Antibody variants against a DUF5655 domain-containing protein

The target was a DUF5655 domain-containing protein from Nostocales, possibly a single domain of it. Its binding site spanned helices, strands and loops, with basic side chains set among hydrophobic patches and a few acidic residues.

Target sequence: MAFTLTNSGWYEQELIEEFTTIVNQSFPEVGRLLKYCSVQLVQSFREQSHVHFVPYIVIYCPNHVFLSVRAQISVFRQVVKYIGLAEVICLNASRLLQDPKSRLKQDNPQLWLELQWIIAESANIQ

Starting antibody Fv: VH: QVQLQESGAGLVKPSETLSLTCGVAGGSISGYWWSWIRQPPGKGLEWIGEIDDRGTTNYNPSLKSRVTISVDTSKSQFSLKLSSVTAADTAVYYCARRDNPYILDQGFDYWGQGTLVTVSS VL: DIQMTQSPSILSASVGDRVTITCRASQSIDFELAWYQQKPGKAPTLVIYDADRLQSGVPSRFSGTESGTEFTLTISSLQPDDFATYYCQQYSELSVTFGQGTKLEIK

Numbering is sequential along each chain and follows no antibody convention. All structures and binding effects here were predicted by computation, and none was measured.

1. The first candidate changed heavy-chain Asp99 to Ser in CDR-H3, and of the two designs, the start was the better predicted binder. The aspartate had only grazed target Ser44 and Arg46, but its charge may have been useful near the arginine. The variant could not be placed reliably on the target.

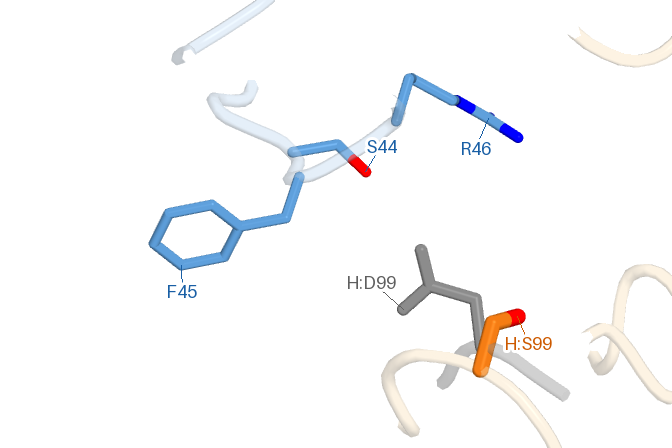
Heavy-chain Asp99 to Ser, with the old side chain gray, the new one orange, and target Ser44, Phe45 and Arg46 blue. Throughout, dashed lines are the polar contacts of just the one model drawn; the description keeps to bonds found in a majority of the models.

2. With light-chain Asp52 to Tyr in CDR-L2, one would expect far weaker binding than from the start. The aspartate had formed salt bridges with Arg70 and Arg77 on a helical stretch of the target. No dependable structure emerged, but a bulky neutral ring presumably could not replace that pairing.

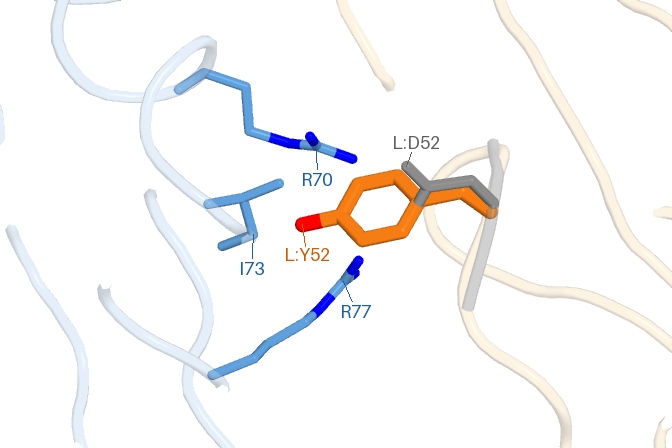
Light-chain Asp52 to Tyr, overlaid on the earlier pose beside target Arg70, Ile73 and Arg77.

3. Light-chain Arg53 to Asn, also in CDR-L2, greatly diminished predicted binding. Although close to the like charge of target Arg77, the arginine had lain against target Glu87 in a salt bridge. Losing that bridge was the likely cost, though the position of the shorter, neutral asparagine remained uncertain.

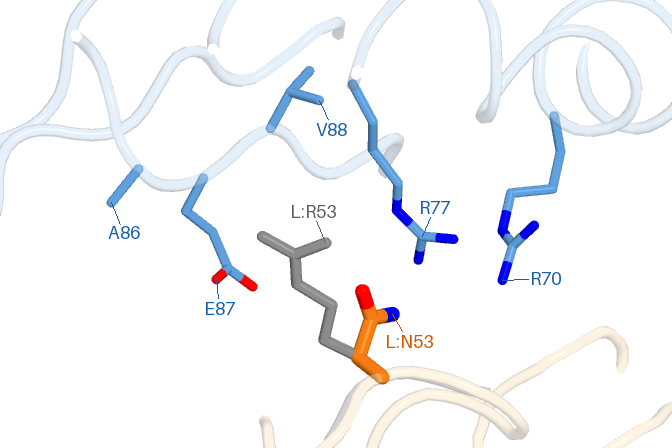
Light-chain Arg53 to Asn, overlaid on the earlier pose near target Arg77, Glu87 and Val88.

4. This candidate paired heavy-chain Ile103 to Phe in CDR-H3 with light-chain Leu94 to Thr in CDR-L3, and the start remained the better predicted binder. The isoleucine had brushed a largely hydrophobic patch including target Val42, Val58, Ile89 and Leu91, while the leucine had rested on target Pro100 and Lys101. A phenyl ring may have fitted poorly, but no trustworthy structure showed this.

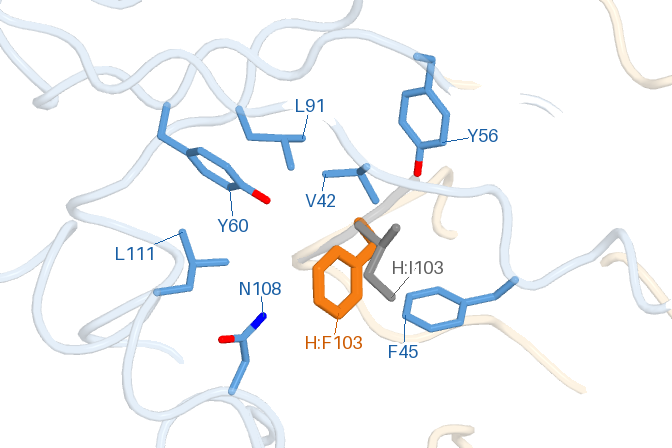
Heavy-chain Ile103 to Phe among target Val42, Phe45, Tyr56, Tyr60 and Leu91.

5. After heavy-chain Asn58 to Tyr in CDR-H2, one would expect a much weaker hold on the target. The asparagine had made only glancing contact with target Lys101, and the variant had no well-defined binding mode, so the contacts did not explain the size of the loss.

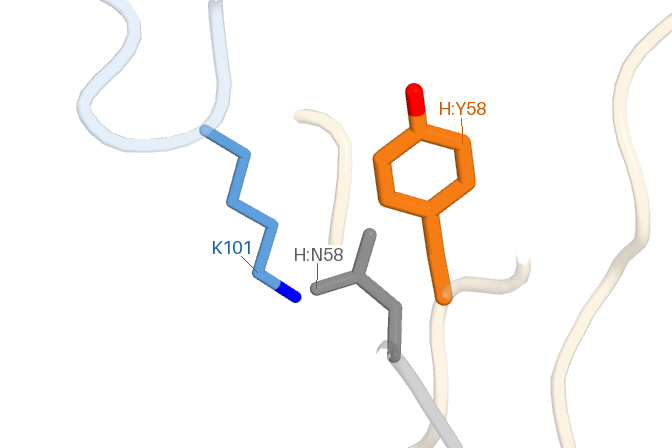
Heavy-chain Asn58 to Tyr beside target Lys101.

6. Heavy-chain Arg54 to His in CDR-H2, together with heavy-chain Pro101 to Tyr in CDR-H3, diminished predicted binding. The arginine had lain against target Arg103, despite their like charges, and bridged to target Asp107. The proline had skirted target Leu91, Leu96 and Asp99. A lost ion pair or an altered loop could have been responsible, but the modelled complex was too uncertain to say.

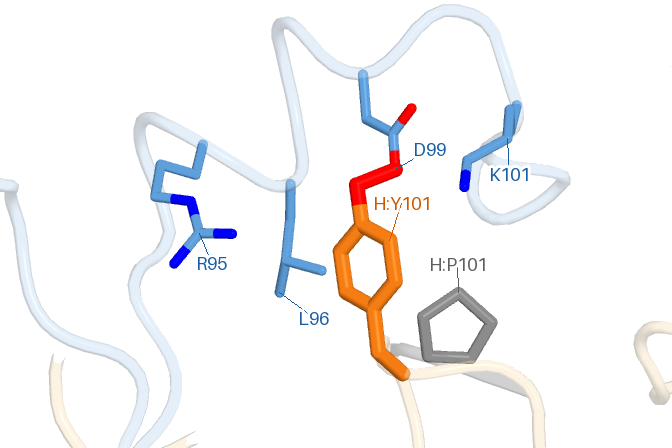
Heavy-chain Pro101 to Tyr near target Arg95, Leu96, Asp99 and Lys101.

7. Heavy-chain Tyr32 to Arg in CDR-H1 came with light-chain Asp52 to Leu, and the start was by far the better predicted binder. The tyrosine had hydrogen-bonded to the backbone of target Phe45. Removing the acid beside target Arg70 and Arg77 probably hurt, as in candidate 2, although this variant could not be positioned with confidence and either change may have contributed.

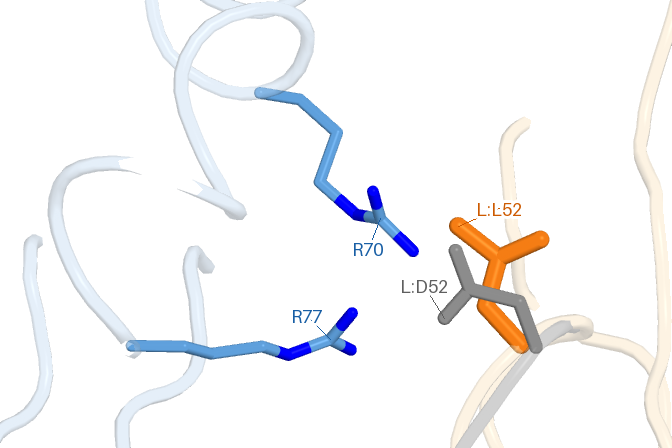
Light-chain Asp52 to Leu, overlaid on the earlier pose beside target Arg70 and Arg77.

8. With heavy-chain Gln106 to Asn in CDR-H3 and light-chain Leu94 to Thr, one would expect about the same binding as the start, which stayed the best design so far. Either amide just reached target Arg46. The threonine gave up packing against target Pro100 but stayed on target Lys101, adding a backbone hydrogen bond. Its apparent tolerance here suggested that the phenylalanine was the liability in candidate 4.

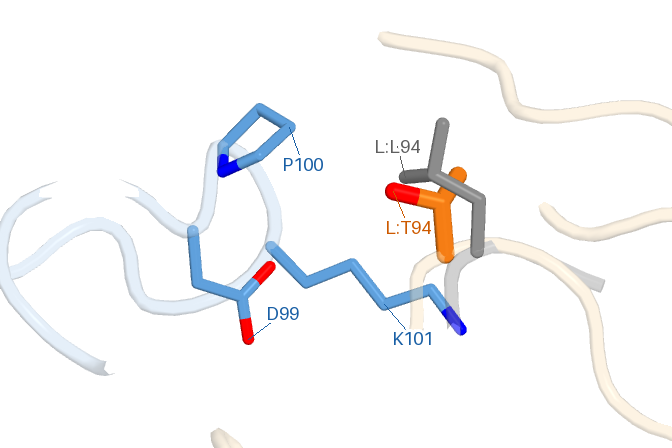
Light-chain Leu94 to Thr beside target Asp99, Pro100 and Lys101.

9. Heavy-chain Asp105 to Gly in CDR-H3 sharply reduced predicted binding. The aspartate's slight contact with target Leu91 did not account for this. Glycine may have made the loop too flexible, though there was no reliable complex to inspect.

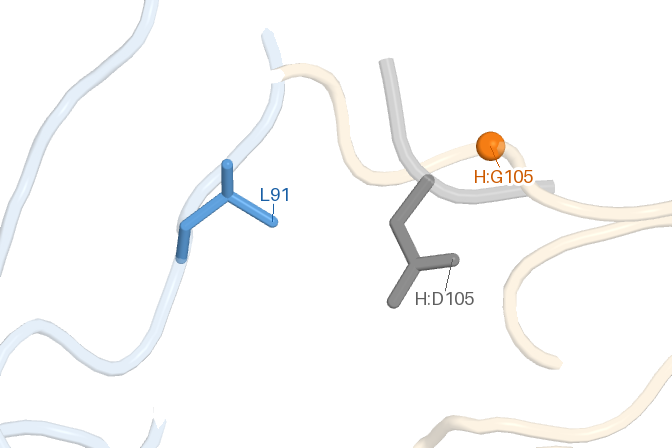
Heavy-chain Asp105 to Gly, overlaid on the earlier pose beside target Leu91.

10. This candidate combined heavy-chain Asn100 to Tyr in CDR-H3 with light-chain Ser92 to Tyr in CDR-L3, and it was a better predicted binder than the start. Where the asparagine had lacked a steady partner, the heavy-chain tyrosine lay against target Arg103 and hydrogen-bonded to it. The light-chain tyrosine replaced the serine's hydrogen bond to target Arg95 with packing and a backbone hydrogen bond. Heavy-chain Asp99 and Asp109 gained salt bridges to target Arg46, while light-chain Asp30 lost its bridge to target Arg95. Aromatic rings sit well against arginine, so either tyrosine may have helped, and both were carried forward.

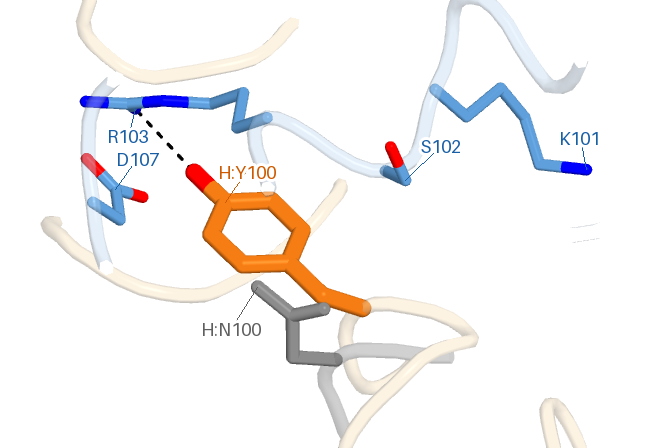
Heavy-chain Asn100 to Tyr near target Lys101, Ser102, Arg103 and Asp107.

11. With heavy-chain Tyr102 to Phe in CDR-H3, one would expect weaker binding than from candidate 10. The ring still met target Leu96 and Leu104, but the backbone hydrogen bond with target Tyr60 and the contact with target Ser102 disappeared. Heavy-chain Asp99 and Leu104 also disengaged from target Arg46, suggesting that the hydroxyl helped seat the whole loop.

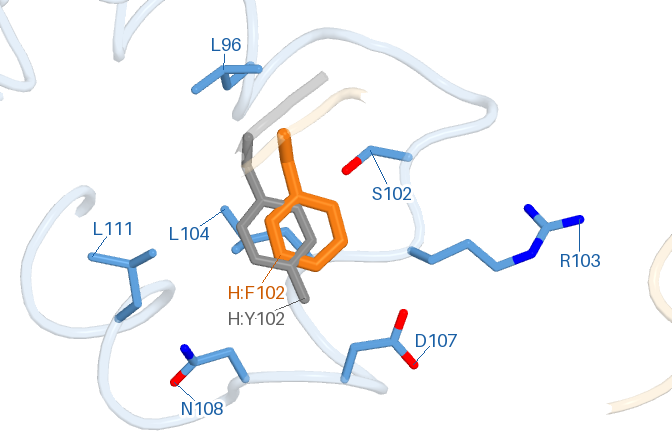
Heavy-chain Tyr102 to Phe among target Leu96, Ser102, Leu104, Asn108 and Leu111.

12. Heavy-chain Asp105 to Gln, with light-chain Val96 to Tyr in CDR-L3, enhanced predicted binding over candidate 10. The aspartate had only brushed target Arg46 and the valine had made no lasting contact. Now the glutamine settled against target Leu91 and the tyrosine against target Lys101, plausibly through their longer reach. Light-chain Asp30 regained its bridge to target Arg95 and light-chain Gln55 hydrogen-bonded to target Arg46, although heavy-chain Asp99 lost its bridge there. Both substitutions were kept, their separate contributions unknown.

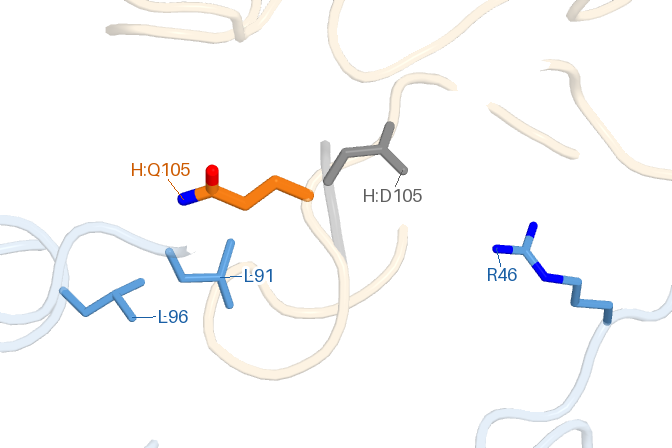
Heavy-chain Asp105 to Gln near target Arg46, Leu91 and Leu96.

13. Between candidate 12 and its variant with heavy-chain Arg98 to Glu in CDR-H3, the better predicted binder was the variant. The arginine had sat at the edge of target Lys101, a like charge, whereas the glutamate formed a salt bridge with it. Heavy-chain Glu50 also paired with that lysine, and light-chain Tyr96 switched from packing against it to hydrogen bonding. This charge matching apparently outweighed the loss of the light-chain Asp30 and Gln55 contacts just gained, and the glutamate was retained.

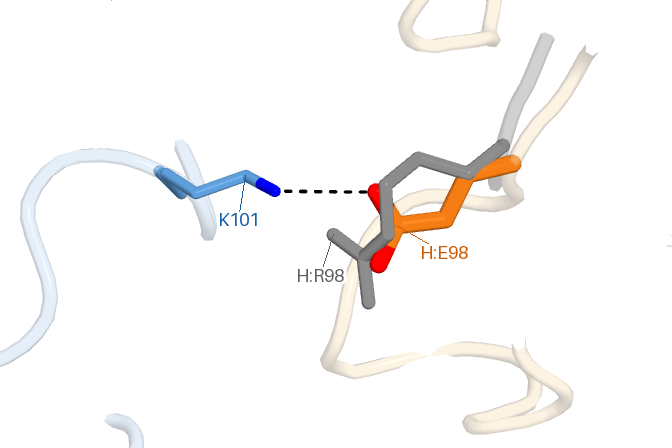
Heavy-chain Arg98 to Glu beside target Lys101.

14. With heavy-chain Pro101 to Asp, one would expect tighter binding than from candidate 13, and this became the best design so far. The proline had pressed against target Lys101 and Ser102, yet the aspartate only skimmed target Gln48, Leu96 and Ser102. The antibody shifted, and heavy-chain Tyr100 moved from target Arg103 onto target Asp99 and Lys101, while some CDR-H3 packing against target Leu96 and Ile89 was lost. The benefit may have come from reseating the loop or from adding negative charge near a basic surface.

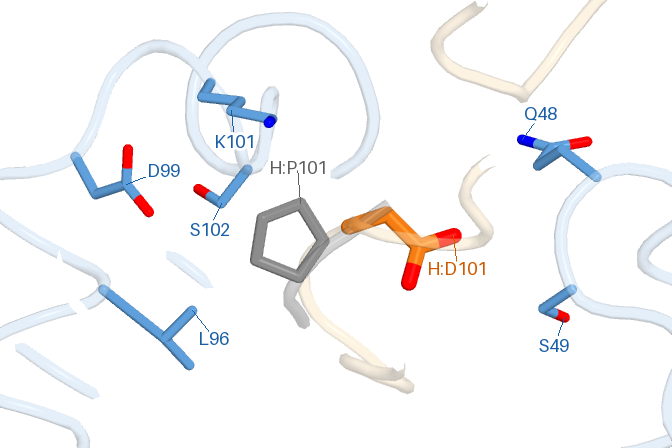
Heavy-chain Pro101 to Asp near target Gln48, Leu96, Lys101 and Ser102.

15. Heavy-chain Asp99 to Glu and Tyr102 to Pro together greatly diminished predicted binding relative to candidate 14. The glutamate lost the aspartate's faint contacts with target Gln48 and His50. The tyrosine had made backbone hydrogen bonds with target Tyr60 and Ser102 and nestled against target Leu104, Asn108 and Leu111, whereas proline met only target Leu96. The antibody moved, breaking the bridge from heavy-chain Arg54 to target Asp107. Proline, lacking both an aromatic ring and a backbone NH, was the likelier cause, but it was not tried alone.

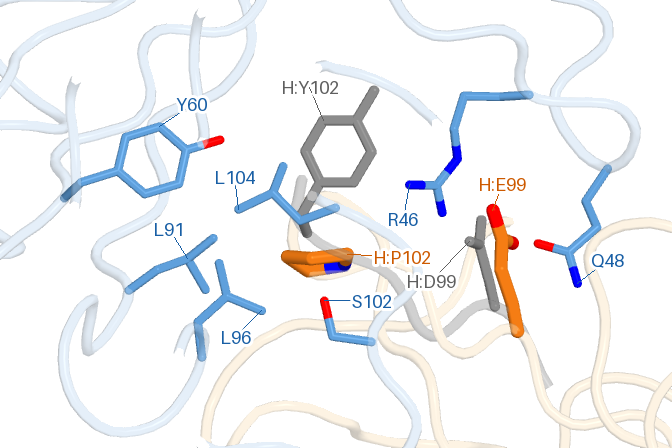
Heavy-chain Tyr102 to Pro and Asp99 to Glu, with target Gln48, Tyr60, Leu96, Ser102 and Leu104.

16. Heavy-chain Asp101 to Leu was paired with light-chain Phe31 to Gln in CDR-L1, and candidate 14 was much the better predicted binder. The leucine found no steady partner, losing even the aspartate's light contacts. The phenylalanine had covered target Phe66, Leu67 and Arg70, but glutamine kept only the arginine. In the shifted complex, new light-chain salt bridges to target Arg95 and Arg70 apparently did not make up for lost hydrophobic packing and the looser hold of heavy-chain Trp33 and Tyr100. Either substitution could have contributed.

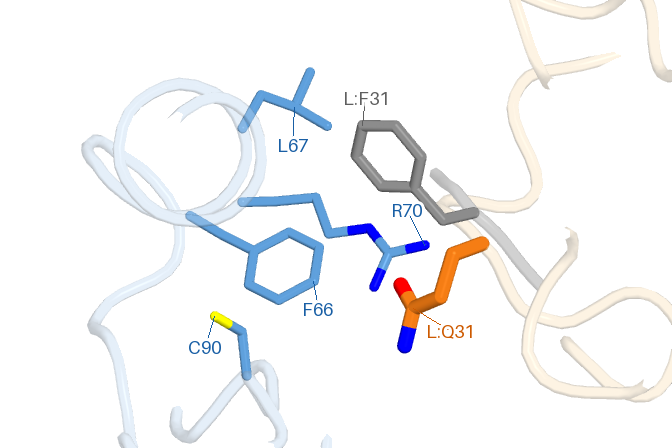
Light-chain Phe31 to Gln beside target Phe66, Leu67, Arg70 and Cys90.

17. With heavy-chain Leu104 to His in CDR-H3, one would expect binding about as tight as that of candidate 14. The leucine had rested on target Val51, while histidine lightly touched target Tyr56, Ile89 and Leu91. The leucine's packing therefore seemed dispensable, but the substitution was not adopted.

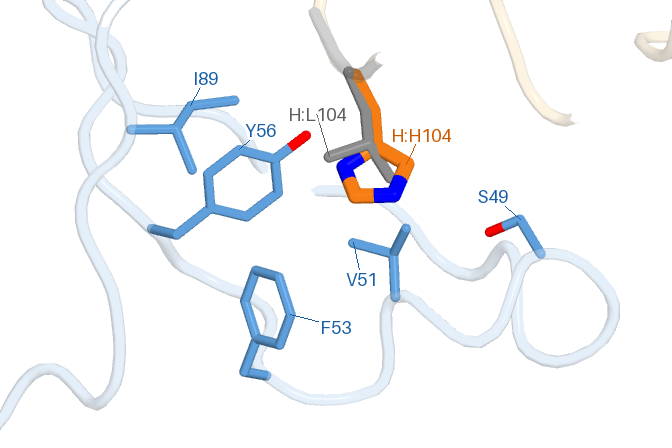
Heavy-chain Leu104 to His near target Val51, Phe53, Tyr56 and Ile89.

Candidate 14 was the best overall, with a confidently modelled interface and far better predicted binding than the start. It carried heavy-chain Arg98 to Glu, Asn100 to Tyr, Pro101 to Asp and Asp105 to Gln, plus light-chain Ser92 to Tyr and Val96 to Tyr.

Final sequences: VH: QVQLQESGAGLVKPSETLSLTCGVAGGSISGYWWSWIRQPPGKGLEWIGEIDDRGTTNYNPSLKSRVTISVDTSKSQFSLKLSSVTAADTAVYYCAREDYDYILQQGFDYWGQGTLVTVSS VL: DIQMTQSPSILSASVGDRVTITCRASQSIDFELAWYQQKPGKAPTLVIYDADRLQSGVPSRFSGTESGTEFTLTISSLQPDDFATYYCQQYYELSYTFGQGTKLEIK

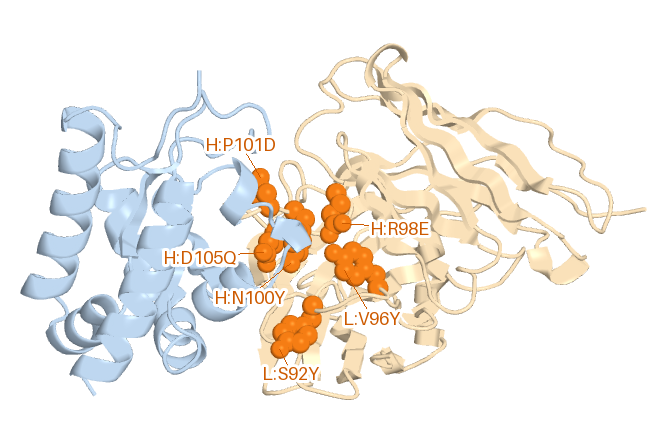
The whole final complex, with the target pale blue, the antibody pale orange and the side chains that differ from the start as orange spheres.

Against this target, the predictions favored acids facing its basic residues: light-chain Asp50 and Asp52 at the target's Arg70 and Arg77 patch, heavy-chain Glu50 and Glu98 at target Lys101, and heavy-chain Asp52 and Asp53 at target Arg103. Arginine suited positions with an acidic partner, as with light-chain Arg53 at target Glu87 and probably heavy-chain Arg54 at target Asp107. Tyrosine was preferred to phenylalanine at heavy-chain 102, and aspartate to proline at heavy-chain 101. On the evidence of paired substitutions only, the predictions also favored aromatic rings at heavy-chain 100 and light-chain 31, 92 and 96, and glutamine at heavy-chain 105. They argued against removing the charge at light-chain 52 or 53 or heavy-chain 99, and against tyrosine at heavy-chain 58, glycine at heavy-chain 105 and probably proline at heavy-chain 102.